The target is the effector subunit of the alkene monooxygenase system from Xanthobacter autotrophicus. Its binding site consists mainly of beta strands, bordered by helices and loops.

Target sequence: MSNATVDDMDENLVGPVIRAGDLADAVIDAVIADNPGKEVHVIERGDYVRIHTDRDCRLTRASIEQALGRSFVLAAIEAEMSSFKGRMSSSDSEMRWYYKS

The binder is a nanobody, numbered sequentially along its chain, and starts as: QVQLVESGGGLVQPGGSLRLSCAASGFTFSETDMNWVRQPPGKGLEWVSGIDKSGTNPTYADSVEGRFTIIRDNDKKMVYLQMTSLKTEDTAVYYCAREEPDEDDWSNYITIVEGQGTQVTVSS

Co-folded model of the target and the binder:
């Protein structure tokens, strides 16, 4: 049992790091829609944007297609994703980043 | 220049075993936590396993725990993934990935797809 729980000090944020640009902007919008009730942390570092939420960050194909205004193969995000924080899982309809235990 | 070279993949029947290898160069391997990630056909990336720089703290995704073993050899700059009891859902391209700390953040980032990967196909 661990409980070194202190606000943001335990690095509970998870999510992708995506090259800045139109796709990153669409991912931000989609993450906001897909993670209701959570603050979406957007941190620009050089040519890349960190898009993170607490413990579980969900990104759906439906939301990113809405943000882009066109159909989109969700796996294509990986061409612009240099890294991620936490662990990651994927399906045809969503990508998730989740807390390391 | 960072290089990660994965090998050891192949075609195997369900219930079989394979051992994947990753040869690393171009960074301070002995100070770097290492991971395996995989990409099943037609799907996105998923994290499989990780091991800290000391080699004594392995972690695994629920789907592979008990079947896969991650090992590192700091002298040879190698990471291995011993896979047993393979299932068709383990079919994927497997990549090793390094973990880099962020000085402004208290946790690490997994840097993805630096190598070519190695294909594992589990098919009857």
């Amino acid at each position: 049992m661990s409980n070194a729980t202190v606000d943001d000090m335990d690095e509970n944020l998870v999510g992708p790091v995506i090259r800045a640009g139109d796709l990153a902007d669409a991912v931000i919008d989609a993450v906001i829609a897909d993670n209701p009730g959570k603050e979406v942390h957007v941190i620009e570092r050089g040519d890349y944007v960190r898009i993170h939420t607490d413990r579980d960050c969900r990104l759906t194909r439906a939301s990113i297609e809405q943000a882009l205004g066109r159909s989109f193969v969700l796996a294509a995000i990986e061409a612009e994703m240099s890294s991620f924080k936490g662990r990651m899982s994927s399906s045809d309809s969503e990508m998730r980043w989740y807390y390391k235990s | 220049q960072v290089q990660l070279v994965e090998s050891g993949g192949g075609l195997v029947q369900p219930g079989g075993s394979l051992r994947l290898s990753c040869a690393a160069s171009g960074f301070t391997f002995s100070e770097t936590d290492m991971n395996w990630v995989r990409q099943p056909p037609g799907k996105g990336l998923e994290w499989v396993s990780g091991i800290d720089k000391s080699g004594t703290n392995p972690t695994y995704a629920d789907s592979v725990e008990g079947r896969f073993t991650i090992i590192r050899d700091n002298d040879k700059k190698m990471v291995y993934l011993q896979m047993t009891s393979l299932k068709t859902e383990d079919t994927a391209v497997y990549y090793c990935a390094r973990e880099e700390p962020d000085e402004d953040d208290w946790s690490n980032y997994i840097t993805i797809v630096e190598g070519q990967g190695t294909q594992v196909t589990v098919s009857s």

All structures and binding outcomes here come from computation, and none has been measured. Each variant makes replacements in the parent sequence, the best binder so far.

The first variant combines Asp104Glu, Ser107Asn and Tyr109Gln. Asp104 pairs with target Arg45, Ser107 contacts target Glu11 and Lys85, and Tyr109 rests against target Val17, Arg50, Phe84 and Lys85 while hydrogen-bonding to His52. The variant probably underperforms in silico and is dropped. Glu104 keeps the salt bridge, but Asn107 and Gln109 make little contact and the binder shifts, perhaps for want of the aromatic ring.

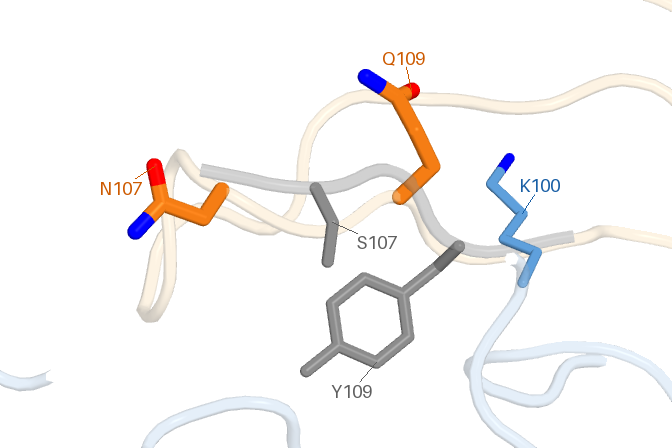
Tyr109Gln and Ser107Asn near target Lys100 (blue), with old side chains (gray) overlaid on the new (orange). In every panel, a dashed line is a polar contact in that particular model; only those that persist from model to model count as bonds in the text.

Tyr109Trp comes next with Ile110Leu, changing that tyrosine and an isoleucine that meets target Phe84 through both packing and backbone hydrogen bonding. Predicted binding is about unchanged, and the parent sequence stays. In a shifted pose, Trp109 only grazes the target and Leu110 leans on target Lys85. New salt bridges to target Lys85 and Lys100 may offset the losses.

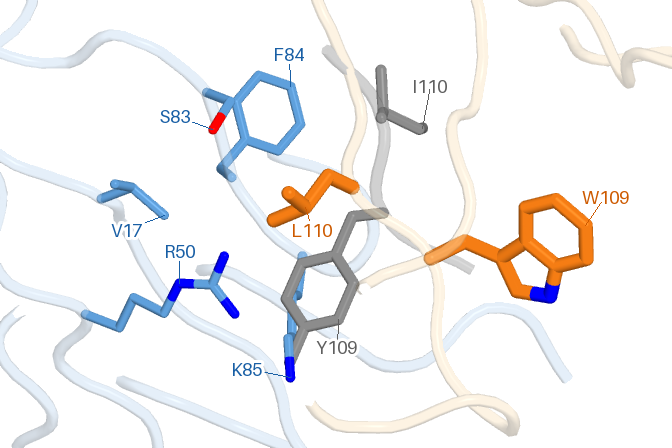
Tyr109Trp and Ile110Leu, overlaid beside target Val17, Arg50, Phe84 and Lys85.

Ser107His and Ile110Ser alter the serine bonded to target Lys85 and the isoleucine on target Phe84. The pair is predicted to impair binding severely. No reliable pose emerges, plausibly in part because a small polar serine cannot supply isoleucine's hydrophobic surface.

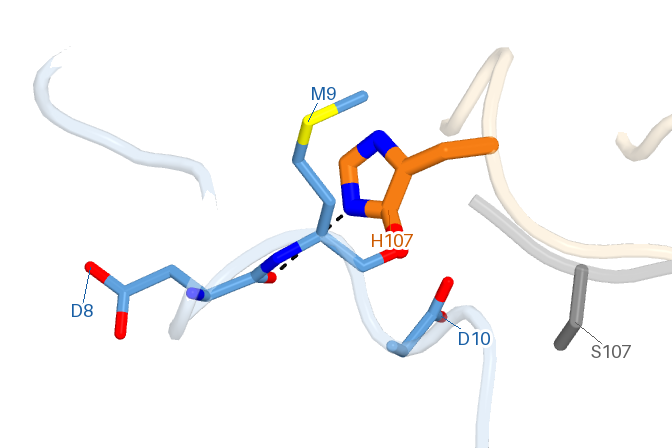
Ser107His, overlaid near target Asp8, Met9 and Asp10.

Trp106Thr removes a ring lying against target Asp8 and Glu11, while Tyr109Trp again replaces the partner of target His52. This variant underperforms in silico. Thr106 finds no lasting contact, Trp109 moves to target Lys100, and the shifted binder loses Ile110's hold on target Phe84. Changing both aromatics may unseat the loop.

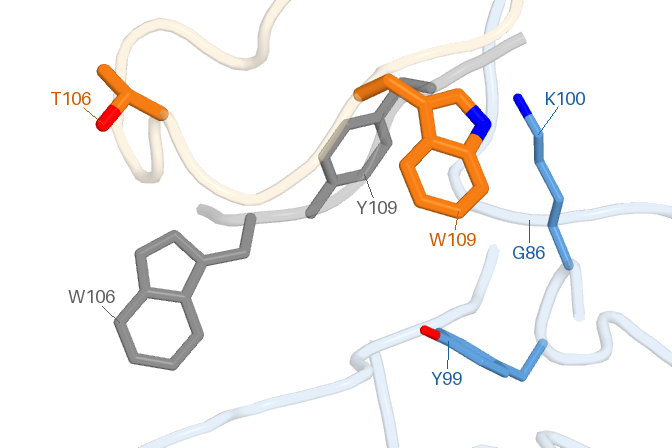
Tyr109Trp and Trp106Thr, overlaid near target Gly86, Tyr99 and Lys100.

Asp102Trp, Ser107Gly and Ile110Phe change an aspartate paired with target Arg45 and Arg50, plus the partners of target Lys85 and Phe84. A large impairment is predicted, with no dependable pose. Lost charge pairing, a looser backbone and added bulk could each contribute.

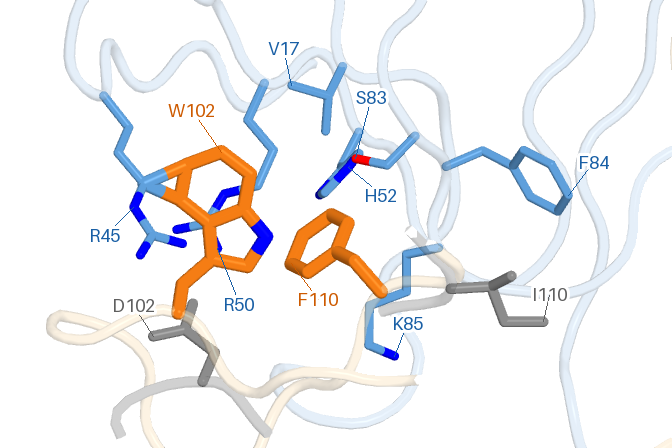
Ile110Phe and Asp102Trp, overlaid near target Arg45, Arg50 and Phe84.

Trp106Pro, Ile110Glu and Thr111Ile replace the tryptophan on target Asp8 and Glu11, the isoleucine on target Phe84, and a threonine skimming target Ser82 and Ser83. In silico, the variant underperforms badly and cannot be placed with confidence. Proline may distort the loop, and a charge beside target Phe84 is probably costly to bury.

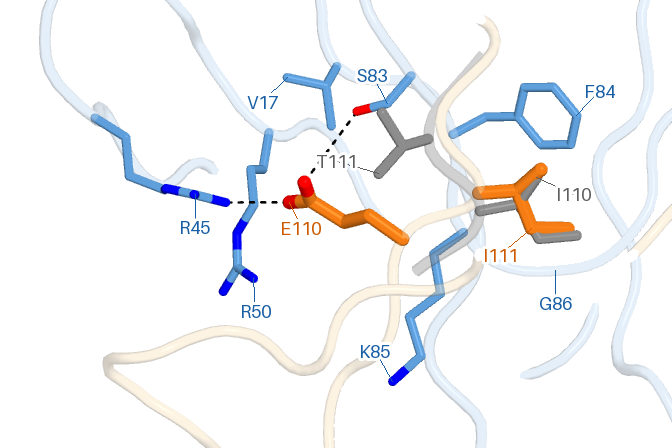
Ile110Glu and Thr111Ile, overlaid near target Ser83, Phe84 and Lys85.

Glu103Asp accompanies Ile112Leu. Glu103 has no stable partner, whereas Ile112 sits against target Met81 and Phe84 and pairs with the backbone of target Ser82. Together they are predicted to improve binding, and both enter the parent sequence. Leu112 keeps those contacts and adds packing against target Ser82 and Ser83, while binder Trp47 and Tyr60 reach target Lys100. Since Asp103 remains unengaged, the fit of leucine, which branches farther from the backbone, is the likelier explanation, though it is not tested alone.

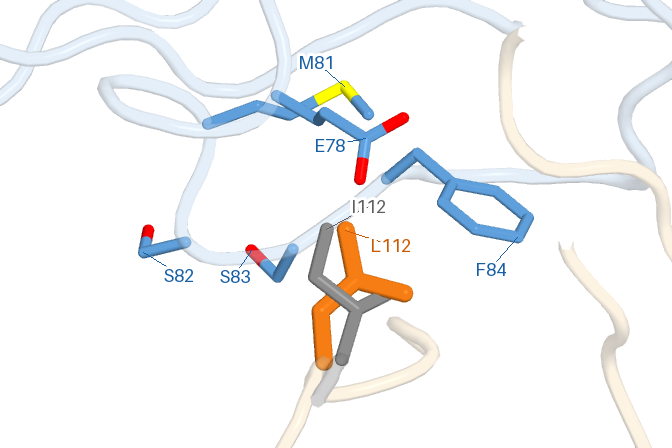
Ile112Leu among target Glu78, Met81, Ser82, Ser83 and Phe84.

Thr59Leu, Tyr109Glu and Leu112Gln change a threonine brushing target Lys100 and Ser101, along with the tyrosine and leucine on target Phe84. The variant underperforms by a wide margin in silico. It has no convincing pose, which suggests that polar side chains substitute poorly for the ring and the leucine.

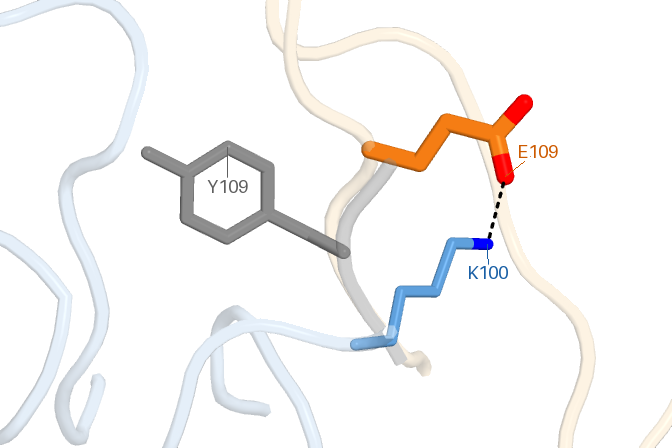
Tyr109Glu, overlaid near target Lys100.

Thr59Gln revisits that threonine, together with Trp106Phe and Asn108Ser. Trp106 now lies against target Asp7, Asp10 and Glu11, and Asn108 grazes target Lys85 and Gly86. This combination outperforms in silico and becomes the parent sequence. Gln59 hydrogen-bonds to target Arg87 and the backbone of target Lys100 and Ser101, while Phe106 and Ser108 touch only lightly. Glutamine's longer reach may explain the gain, although the other replacements could share in it.

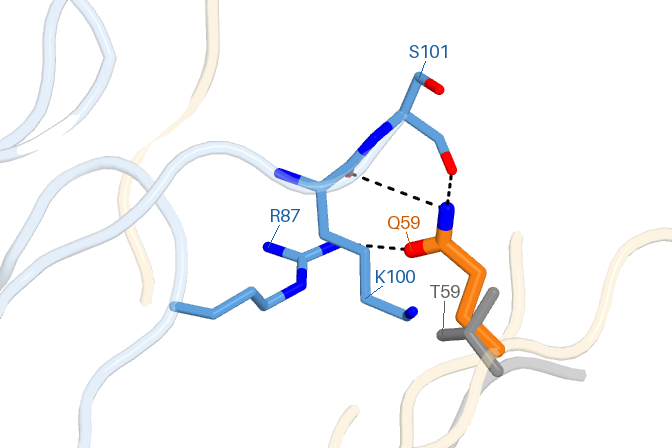
Thr59Gln with target Arg87, Lys100 and Ser101.

Thr32Asn, Asp105Gly and Thr111Ile follow. Thr32 has no regular contact, Asp105 forms a salt bridge with target Lys85, and Thr111 skims target Ser82 and Ser83. The set is predicted to impair binding and is discarded. Gly105 gives up the bridge, Ile111 adds no packing, and binder Trp47 and Tyr60 release target Lys100, which may account for some of the decline.

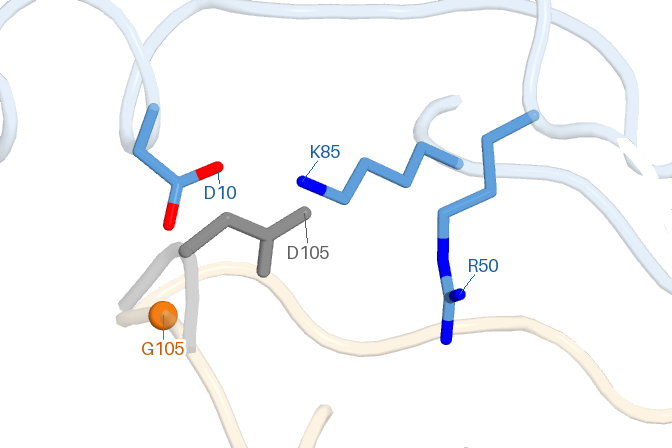
Asp105Gly with target Asp10, Arg50 and Lys85.

Thr32Asn and Asp105Gly return with Ser54Asn, at a serine lacking any steady partner. This variant slightly outperforms in silico, and all three replacements are carried forward. None of the new residues holds the target, but binder Asp102 and Asp103 take over from Asp104 in pairing with target Arg45. Glycine may let this acidic stretch rearrange. The contrast with the previous variant suggests that Thr111Ile hurts, Ser54Asn helps, or both.

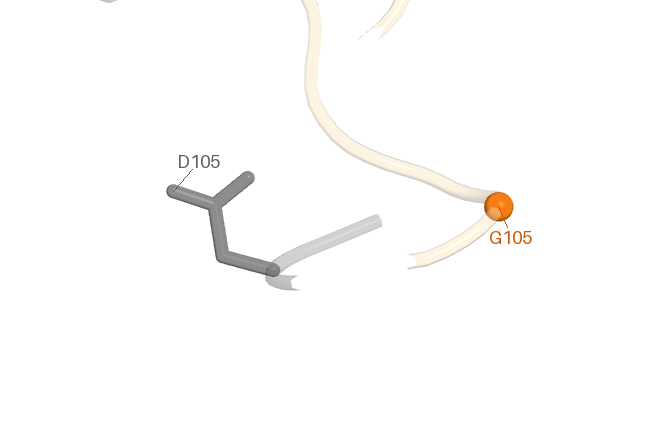
Asp105Gly, overlaid on the new pose, with no target residue near enough to draw.

Asn57Asp, Gln59Thr and Ser107Gly alter an unengaged asparagine, the glutamine bonded to target Arg87 and Lys100, and the serine against target Lys85. A slight impairment is predicted, so the parent sequence stands. Asp57 finds no partner, and Thr59 and Gly107 make only glancing contact, probably because they are too short.

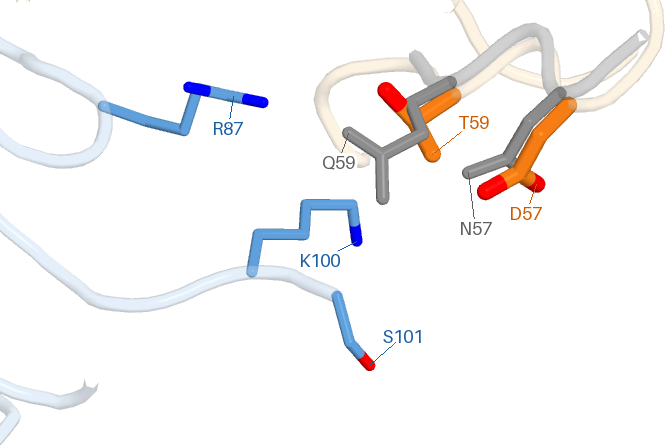
Gln59Thr and Asn57Asp with target Arg87, Lys100 and Ser101.

Gln59Asn and Ser107Asp change the same partners of target Arg87, Lys100 and Lys85. The pair underperforms in silico. Asp107 gains a salt bridge to target Lys85, but Asn59 loses the hydrogen bonds, and binder Asp102 and Asp103 part from target Arg45. Asparagine carries glutamine's amide on a chain one carbon shorter, so reach again seems to matter.

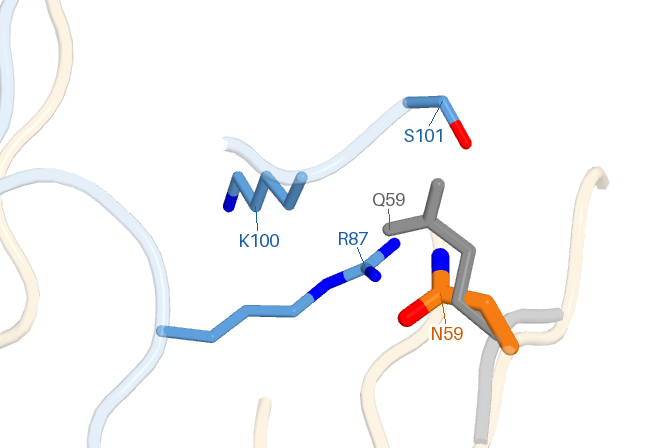
Gln59Asn with target Arg87, Lys100 and Ser101.

Asn32Thr, Ile110Gly and Leu112Ile replace an asparagine with no stable contact and the two residues lying along target Met81 to Phe84. They are predicted to impair binding greatly. The pose moves, and Gly110 and Ile112 lose both packing and backbone pairing. Side-chain fit probably helps keep those backbones aligned.

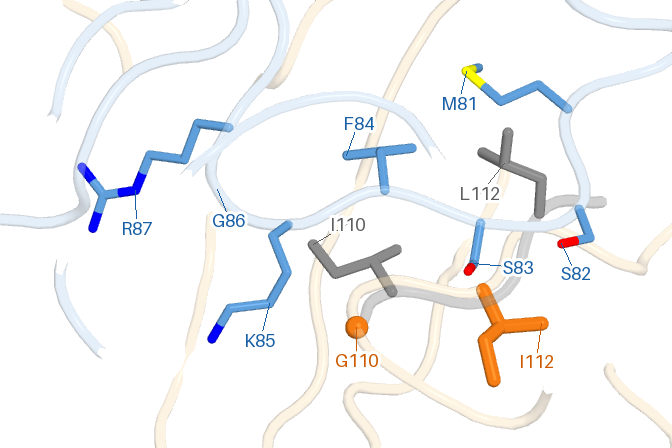
Leu112Ile and Ile110Gly along target Met81 to Arg87.

Gln59Thr and Leu112Lys change the glutamine at target Arg87 and Lys100 and the leucine spanning target Met81 to Phe84. In silico, this variant underperforms heavily. Thr59 still bonds to target Arg87, but the binder shifts and Lys112 merely brushes target Ser83. Because an earlier variant containing Gln59Thr loses little, the charge at a hydrophobic patch is the likelier cause.

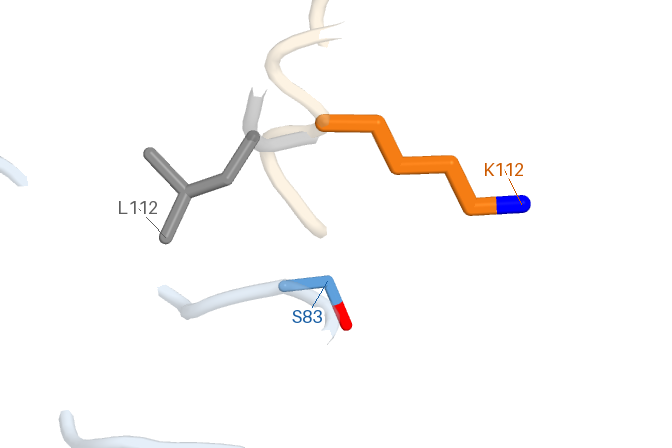
Leu112Lys, overlaid near target Ser83.

Gln59Trp, Ile110Tyr and Thr111Ser replace that glutamine, the isoleucine on target Phe84, and the threonine beside target Ser82 and Ser83. The prediction is sharply impaired binding, with no trustworthy pose. The large rings may not fit, but there are no contacts to confirm this.

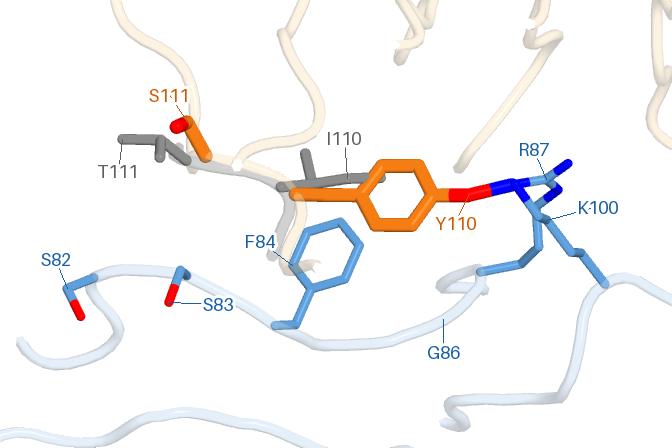
Ile110Tyr and Thr111Ser near target Ser82, Ser83, Phe84 and Arg87.

The best design carries Thr32Asn, Ser54Asn, Thr59Gln, Glu103Asp, Asp105Gly, Trp106Phe, Asn108Ser and Ile112Leu. It far outperforms the starting binder in silico, and its interface is modelled with confidence.

Final sequence: QVQLVESGGGLVQPGGSLRLSCAASGFTFSENDMNWVRQPPGKGLEWVSGIDKNGTNPQYADSVEGRFTIIRDNDKKMVYLQMTSLKTEDTAVYYCAREEPDDDGFSSYITLVEGQGTQVTVSS

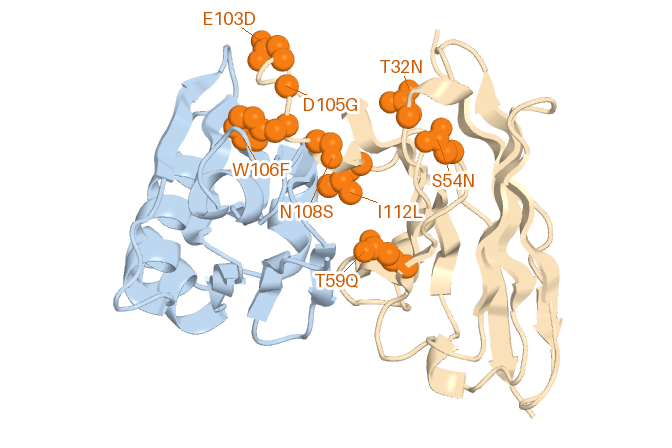
The final complex, with the target pale blue, the binder pale orange and the replaced side chains as orange spheres.

The predictions favor a binder that lies along the target strand around Phe84, with backbone hydrogen bonds flanked by hydrophobic packing. On the binder, that means a medium aliphatic side chain such as isoleucine at 110, leucine at 112, and an aromatic at 109, where tyrosine also hydrogen-bonds to target Arg50 and His52. Glutamine at 59 reaches target Arg87 and Lys100, and aspartates at 102 and 103 complement target Arg45 and Arg50. Binder Gln39, Leu45 and Trp47, never varied here, extend the interface across target Glu78, Met88 and Ser90.

The predictions disfavor variants with polar or charged residues at 109 or 112 in place of the ring and the leucine, with tiny, charged or aromatic residues at 110, or with side chains shorter than glutamine at 59. Since every variant combines replacements, these preferences are inferences, firmest where several variants agree.